Biochemist: The target is an ADF-H domain-containing protein from Chelicerata.

Target sequence: MMKIRYELWIKDQEKCINNPLKVGVASSGVTVSNEAKTVYEEVKKDKKYRYIIYHIKDERVIDVETTAERSATYADFLEQLQNFKSECRYCVFDFPASIRAEGASECPMSVDRLVLMTWCPETAKIKQKMLYSSSYDALKKALVGVYKYVQACDFEEVSQEAIESAFQSSRK

Starting minibinder: DISEILQNRFRIFLEAVEKIRRGDDDSLDDFESIDDMYNYFKRYFKKYSDREEARRYLEKMEEIYRELKQ

Here is the predicted structure of the unmutated complex.
Amino acid sequence: MMKIRYELWIKDQEKCINNPLKVGVASSGVTVSNEAKTVYEEVKKDKKYRYIIYHIKDERVIDVETTAERSATYADFLEQLQNFKSECRYCVFDFPASIRAEGASECPMSVDRLVLMTWCPETAKIKQKMLYSSSYDALKKALVGVYKYVQACDFEEVSQEAIESAFQSSRK
Amino acid sequence: DISEILQNRFRIFLEAVEKIRRGDDDSLDDFESIDDMYNYFKRYFKKYSDREEARRYLEKMEEIYRELKQ
Repeated sequence: MMKIRYELWIKDQEKCINNPLKVGVASSGVTVSNEAKTVYEEVKKDKKYRYIIYHIKDERVIDVETTAERSATYADFLEQLQNFKSECRYCVFDFPASIRAEGASECPMSVDRLVLMTWCPETAKIKQKMLYSSSYDALKKALVGVYKYVQACDFEEVSQEAIESAFQSSRK
Repeated sequence: DISEILQNRFRIFLEAVEKIRRGDDDSLDDFESIDDMYNYFKRYFKKYSDREEARRYLEKMEEIYRELKQ
């Protein structure tokens, strides 16, 4: 009994030591669920959803809360975000490649413009903001192929204008 | 990246300080005092105190804390 418990404790310690750099383990100890990764790949590769909203379930696991169909617009996403005025979330949005202002490309856009966003409004509780800020690195590492990272505390920082401005600054 | 984590944590601390300075009713959330809140934040930076960046944030936080207590 004691030997088995000690071996399990050692295995847990080695798992922590061997896994601090593994995808899905944050400095907070929060992990990224298999579903979170699978749904992301369905957006990235299969274009199944327009956006994903993640939450930290039970303060332990980043998991999918909501997905939206490809017909959803950015305005639909911002309307959904109104439900979290005082709560933190992570979001992935796949921006359509068809937005061109000038210098229209001859090679039209199958290019993914996946944006990973943190939503951490100032009115969210301090401990929730700390948990999400500490867990973000695990999600960033788990989600390969993100085009832009956005950290937002209010709706101006996630406005369509703000996102389009961020795209333009990275063009050169 | 540890630098990004530290920056975000310091921003959250500054947001909390601003709410206290404005006099917002719920500025401390579930913390019982400014001391309790300060010690909560300080603990998270002390984990990285082998890094110069974390030590700089700790110094800045202590300075702000002393100002709040005046």

Structural biologist: All the structures and outcomes we discuss are computed predictions, plausible but unverified by experiment.

Biochemist: Is E15R, in the binder's first helix, a change I'd regret ordering?

Structural biologist: Probably; predicted binding gets worse. E15 forms a salt bridge with target K129, despite lying near the target's acidic E122. Arginine pairs with E122 instead and the binder shifts, suggesting that K129 is the more valuable partner.

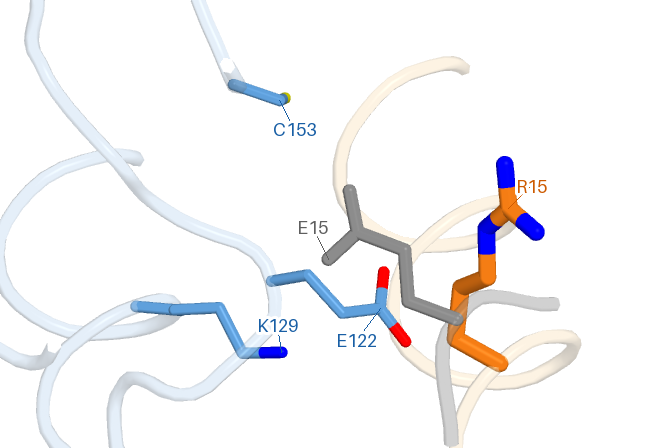
E15R beside target E122, K129 and C153, with the old side chain gray, the new one orange and target residues blue. Each close-up shows one of several predicted models, with close polar atoms joined by dashes; the discussion ignores those that don't recur across predictions.

Biochemist: Which better describes Y44L, in helix 2: stronger or weaker than the starting design?

Structural biologist: Much weaker, as modelled. Y44 rests against target M130, and with leucine the binder cannot be placed reliably. Perhaps the shorter, branched side chain covers that methionine poorly.

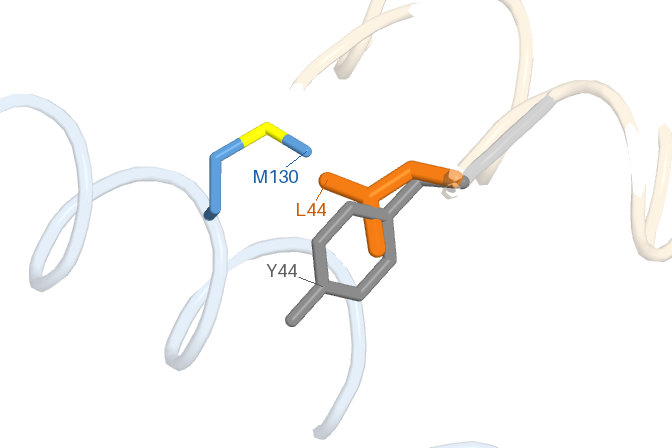
Y44L overlaid on the earlier pose, with target M130.

Biochemist: Does the N8A mutant, altered in helix 1, bind more tightly?

Structural biologist: Yes, it is predicted to, and it becomes the incumbent, the design we build on. A hydrogen bond to target Q151 disappears, and alanine only grazes target S133. The contacts don't explain the gain, though alanine's preference for helices might.

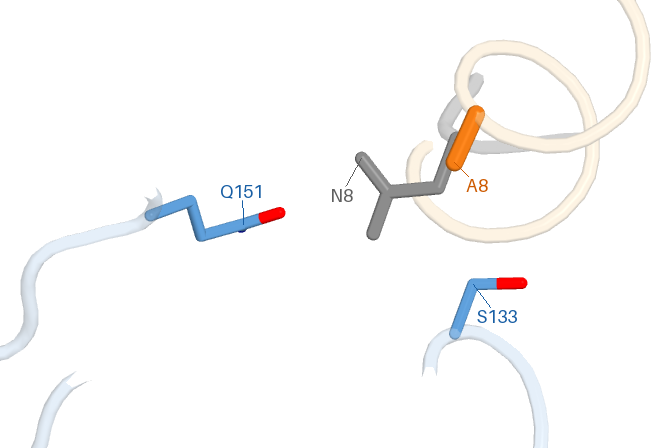
N8A with target S133 and Q151.

Biochemist: Would I regret adding Y40F in helix 2?

Structural biologist: Probably; expected binding drops. Both rings lie against target K127 and M130, but without the hydroxyl the binder repositions, and its E15 leaves target E122. The local contacts don't reveal why the hydroxyl matters.

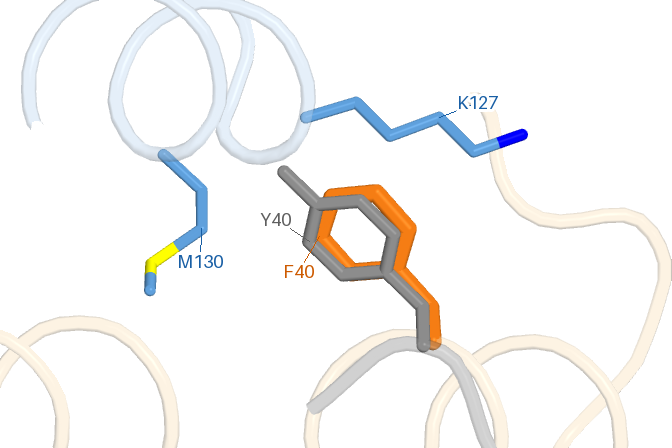
Y40F with target K127 and M130, the old binder overlaid on the new pose.

Biochemist: Is the I5M mutant, in helix 1, stronger or weaker than the incumbent?

Structural biologist: Stronger, by prediction, so I5M is kept alongside N8A. Both side chains skim target S27, S133 and S134. Elsewhere, binder R22 gains a salt bridge to target E122, and binder E15's charge no longer crowds that glutamate, so the benefit may be indirect.

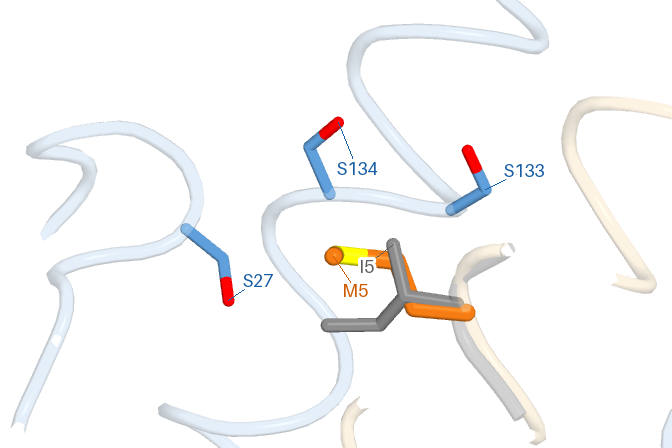
I5M with target S27, S133 and S134, the old binder overlaid on the new pose.

Biochemist: Do R11I, L14Y and F31Y together tighten binding?

Structural biologist: No, predicted binding is far weaker, with no dependable pose. In the incumbent's first helix, R11 meets target C153 and pairs with target E157, while L14 has no lasting contact. Binder loop residue F31 covers target I126 and K127. No single change can be blamed.

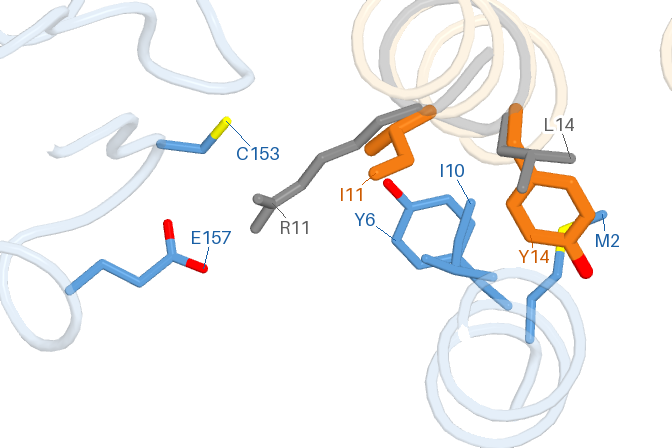
R11I and L14Y overlaid on the earlier pose, with target residues including C153 and E157.

Biochemist: Would I be sorry to order E15K?

Structural biologist: Probably; computed binding falls sharply. Lysine still touches target E122, but the bridge to target K129 goes, as does the one between binder R22 and E122. A positive charge seems poorly suited beside K129.

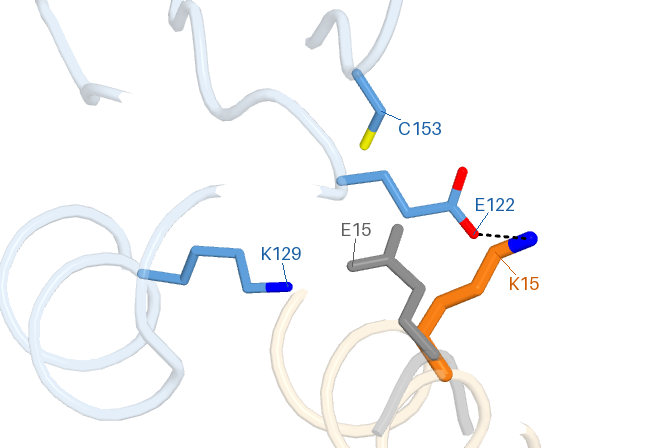
E15K with target E122, K129 and C153.

Biochemist: Does R9L, in helix 1, make a stronger binder or a weaker one?

Structural biologist: Neither; predicted binding is about equal, so the incumbent stays. Leucine keeps contact with target M130 and trades a hydrogen bond to target S134 for packing against S133 and S134. The binder shifts, losing contacts with target C153 and E122, which may cancel any gain.

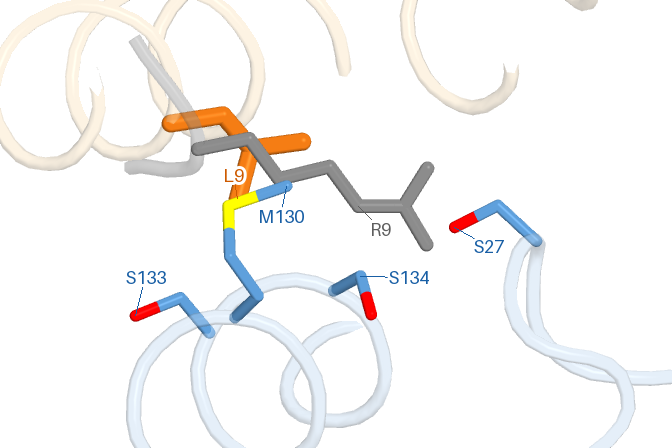
R9L with target S27, M130, S133 and S134.

Biochemist: Does the E15N mutant hold on more tightly?

Structural biologist: No, far less tightly in the model. Asparagine hydrogen-bonds to target K129 but cannot form a salt bridge, and the shifted pose brings binder K19 near that same positive charge. All three replacements point to a need for negative charge here.

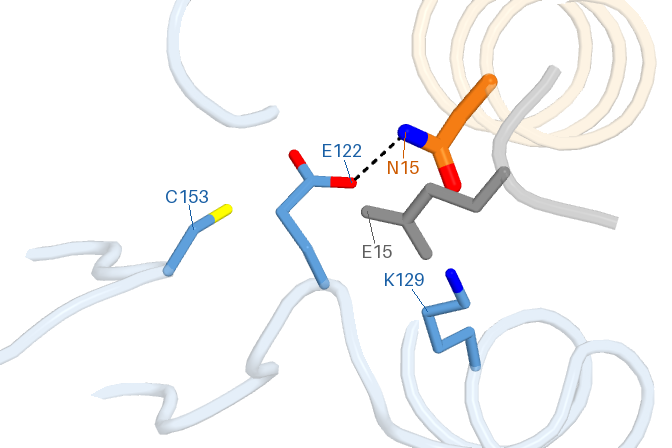
E15N with target E122, K129 and C153.

Biochemist: Is F41K, in helix 2, an order I'd regret?

Structural biologist: Probably; predicted binding gets much worse, and no reliable complex emerges. F41 sits against target I126 and M130, a greasy surface where burying a charge is likely to be costly.

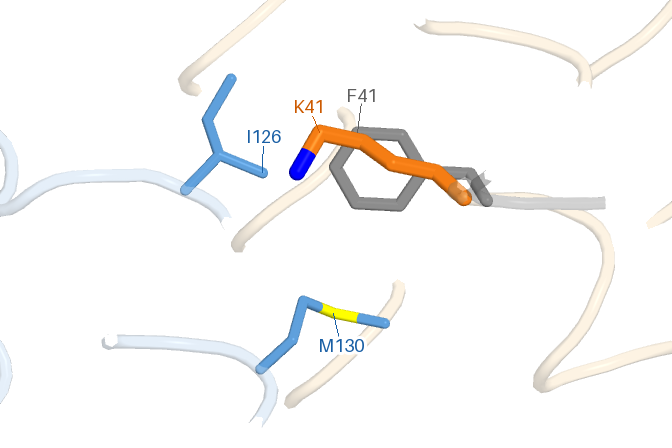
F41K overlaid on the earlier pose, with target I126 and M130.

Biochemist: Stronger or weaker with E18D, F41Y and Y48P combined?

Structural biologist: Much weaker, as computed. Binder Y41 keeps target M130 but loses I126, and the binder moves, breaking its E4 bridge to target K140. Position 18 stays out of steady contact. The new proline touches target I17 but could distort binder helix 2. These effects can't be separated.

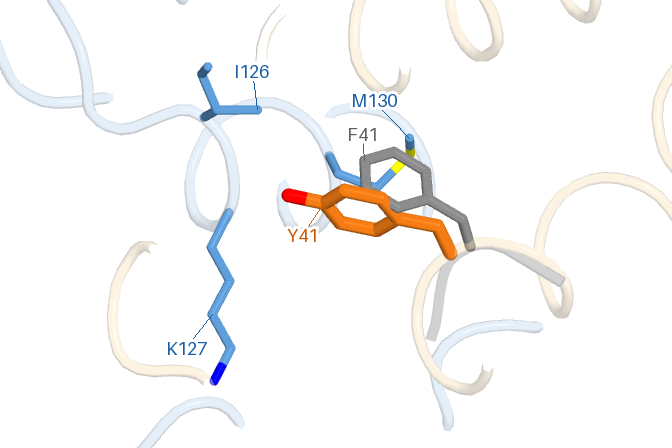
F41Y with target I126, K127 and M130, the old binder overlaid on the new pose.

Biochemist: Does E18R alone, in helix 1, give tighter binding?

Structural biologist: No, it is predicted to bind less tightly. E18 has no regular partner, whereas arginine forms a salt bridge with target E122 and the pose shifts. The contacts don't account for the loss.

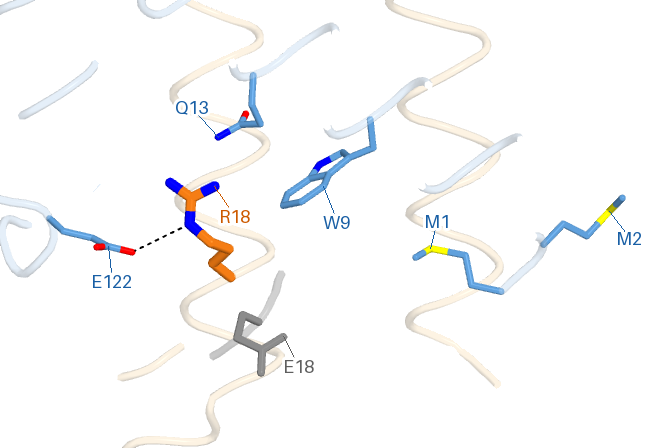
E18R with target residues including W9, Q13 and E122.

Biochemist: Would I regret Y40H?

Structural biologist: Probably; modelled binding is far worse. Histidine retains target M130 but loses K127. As the binder shifts, its Y44 leaves M130 and its R22 loses target E122. Given Y40F too, both tyrosine's size and its hydroxyl appear useful.

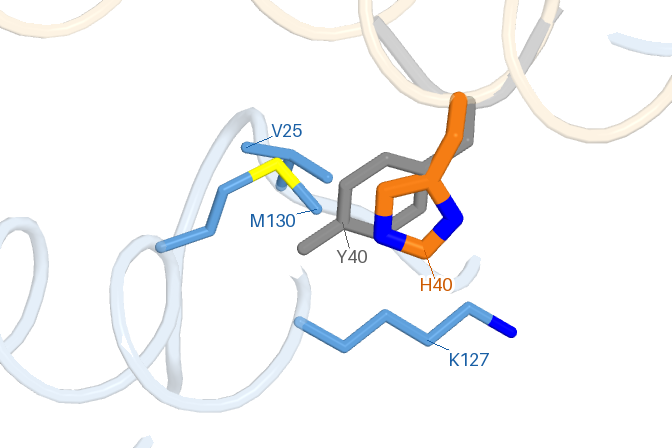
Y40H with target V25, K127 and M130, the old binder overlaid on the new pose.

Biochemist: Which describes the loop mutant D29K, stronger or weaker?

Structural biologist: Far weaker, by prediction. D29 nestles against target K125 and I126 and hydrogen-bonds to the I126 backbone. Lysine keeps none of this, plausibly because its side chain cannot accept that bond and brings positive charge toward the target's lysines.

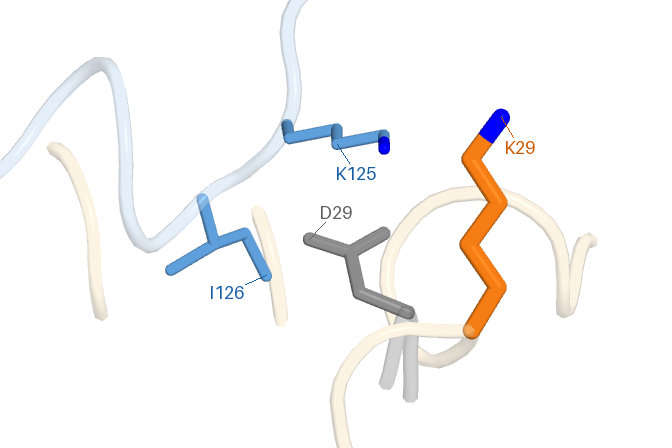
D29K with target K125 and I126.

Biochemist: Does Y44L with R56V and Y57S bind more tightly than the incumbent?

Structural biologist: No, expected binding is much looser. Binder L44 only brushes target M130, and the altered pose sheds contacts with target C153 and E122. Positions 56 and 57, in binder helix 3, make no steady contact before or after. Y44L is damaging alone, so it may be explanation enough.

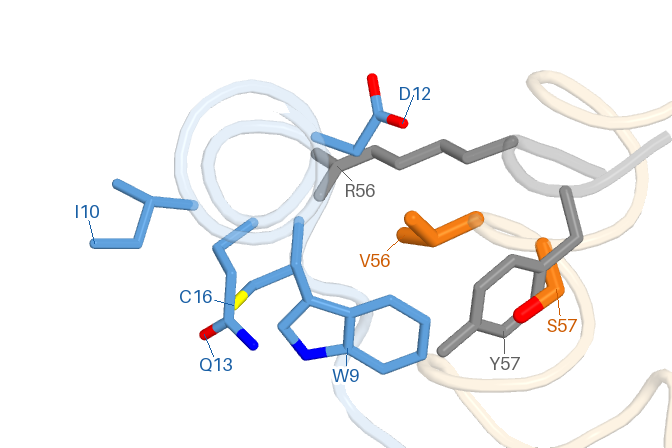
R56V and Y57S with target residues including W9, I10 and Q13.

Biochemist: Would I regret ordering R9H, Y44K and K47A together?

Structural biologist: No, predicted binding improves, and all three join the incumbent. Binder H9 fits against target M130, S133 and S134, hydrogen-bonding to S133 rather than S134. Binder K44 keeps contact with M130, presumably through its long hydrocarbon stem, while K47A gives up a glancing contact with target S27. Binder K19 also gains a hydrogen bond to the target's E122 backbone, though it nears target K129. No one change can take the credit.

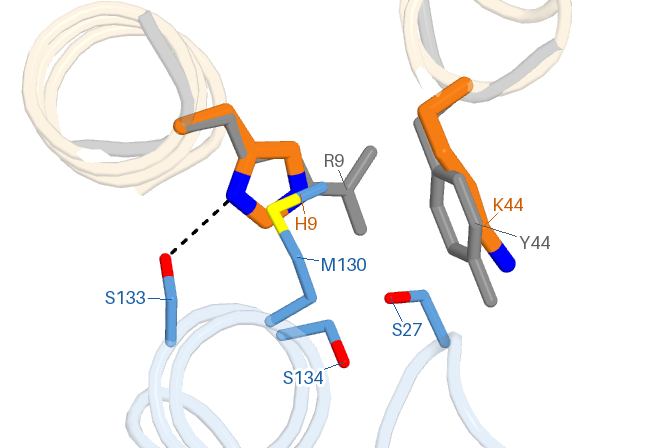
R9H and Y44K with target S27, M130, S133 and S134.

Biochemist: Is the I12H mutant, in helix 1, stronger or weaker than that?

Structural biologist: Weaker, as modelled. Histidine meets target K129 and M130 just as isoleucine does, but the binder shifts and its E4 loses target K140 and Q151. A nonpolar side chain may seat the helix better.

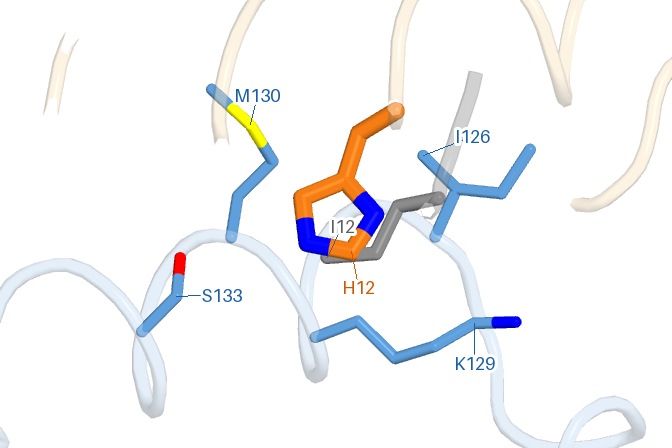
I12H with target I126, K129, M130 and S133.

Biochemist: Does D1E, at the binder's N-terminus, tighten binding?

Structural biologist: No, it is predicted to bind about as tightly, so D1 stays. Its backbone hydrogen bond to target D137 gives way to a faint contact with target K140 in a shifted pose, suggesting that the bond contributes little.

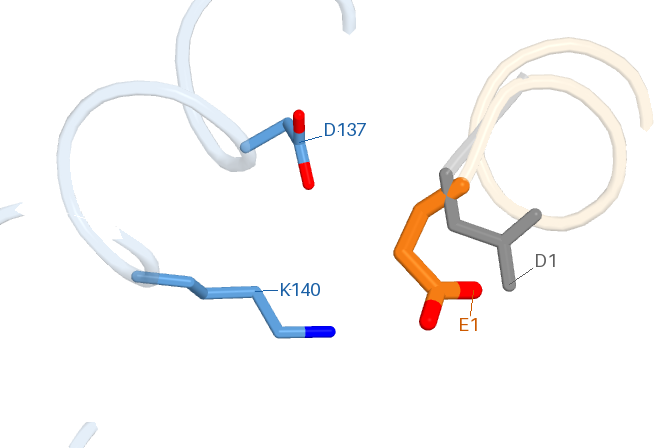
D1E with target D137 and K140, the old binder overlaid on the new pose.

Biochemist: Which design comes out best overall?

Structural biologist: The one carrying I5M, N8A, R9H, Y44K and K47A, which has a confidently modelled interface and is predicted to bind far better than the start.

Its sequence: DISEMLQAHFRIFLEAVEKIRRGDDDSLDDFESIDDMYNYFKRKFKAYSDREEARRYLEKMEEIYRELKQ

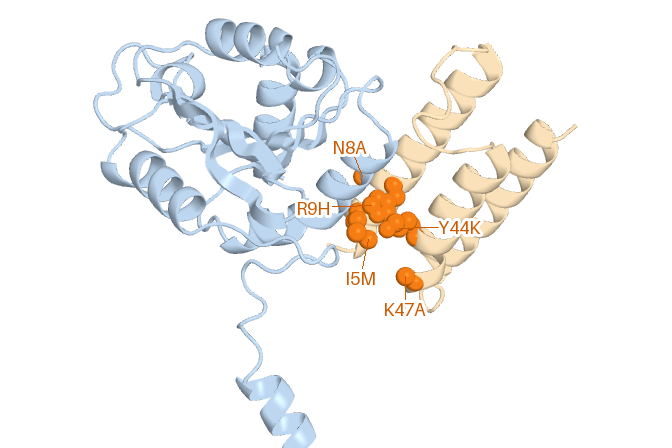
The final complex, with the target pale blue, the binder pale orange and side chains that differ from the start as orange spheres.

Biochemist: So what does this target want from a binder?

Structural biologist: The predictions favor nonpolar cover over the target helix bearing I126 and M130. On the binder, that means aliphatic I12, small A16, aromatic F31 and F41, and tyrosine specifically at 40. Binder position 44 reaches M130 with tyrosine or, alongside H9 and A47, lysine. Position 9 is more tolerant, and alanine at 8 and methionine at 5 are preferred.

Around that patch, they favor acidic binder residues at 15, facing target K129, and at 29, meeting the target's I126 backbone. Binder E4, R11 and R22 pair with target K140, E157 and E122 respectively, though none is tested alone.

They argue against lysine at binder positions 29 and 41, histidine at 12 and 40, leucine at 44, and removing the negative charge at 15. And as E18R shows, an added salt bridge need not improve predicted binding.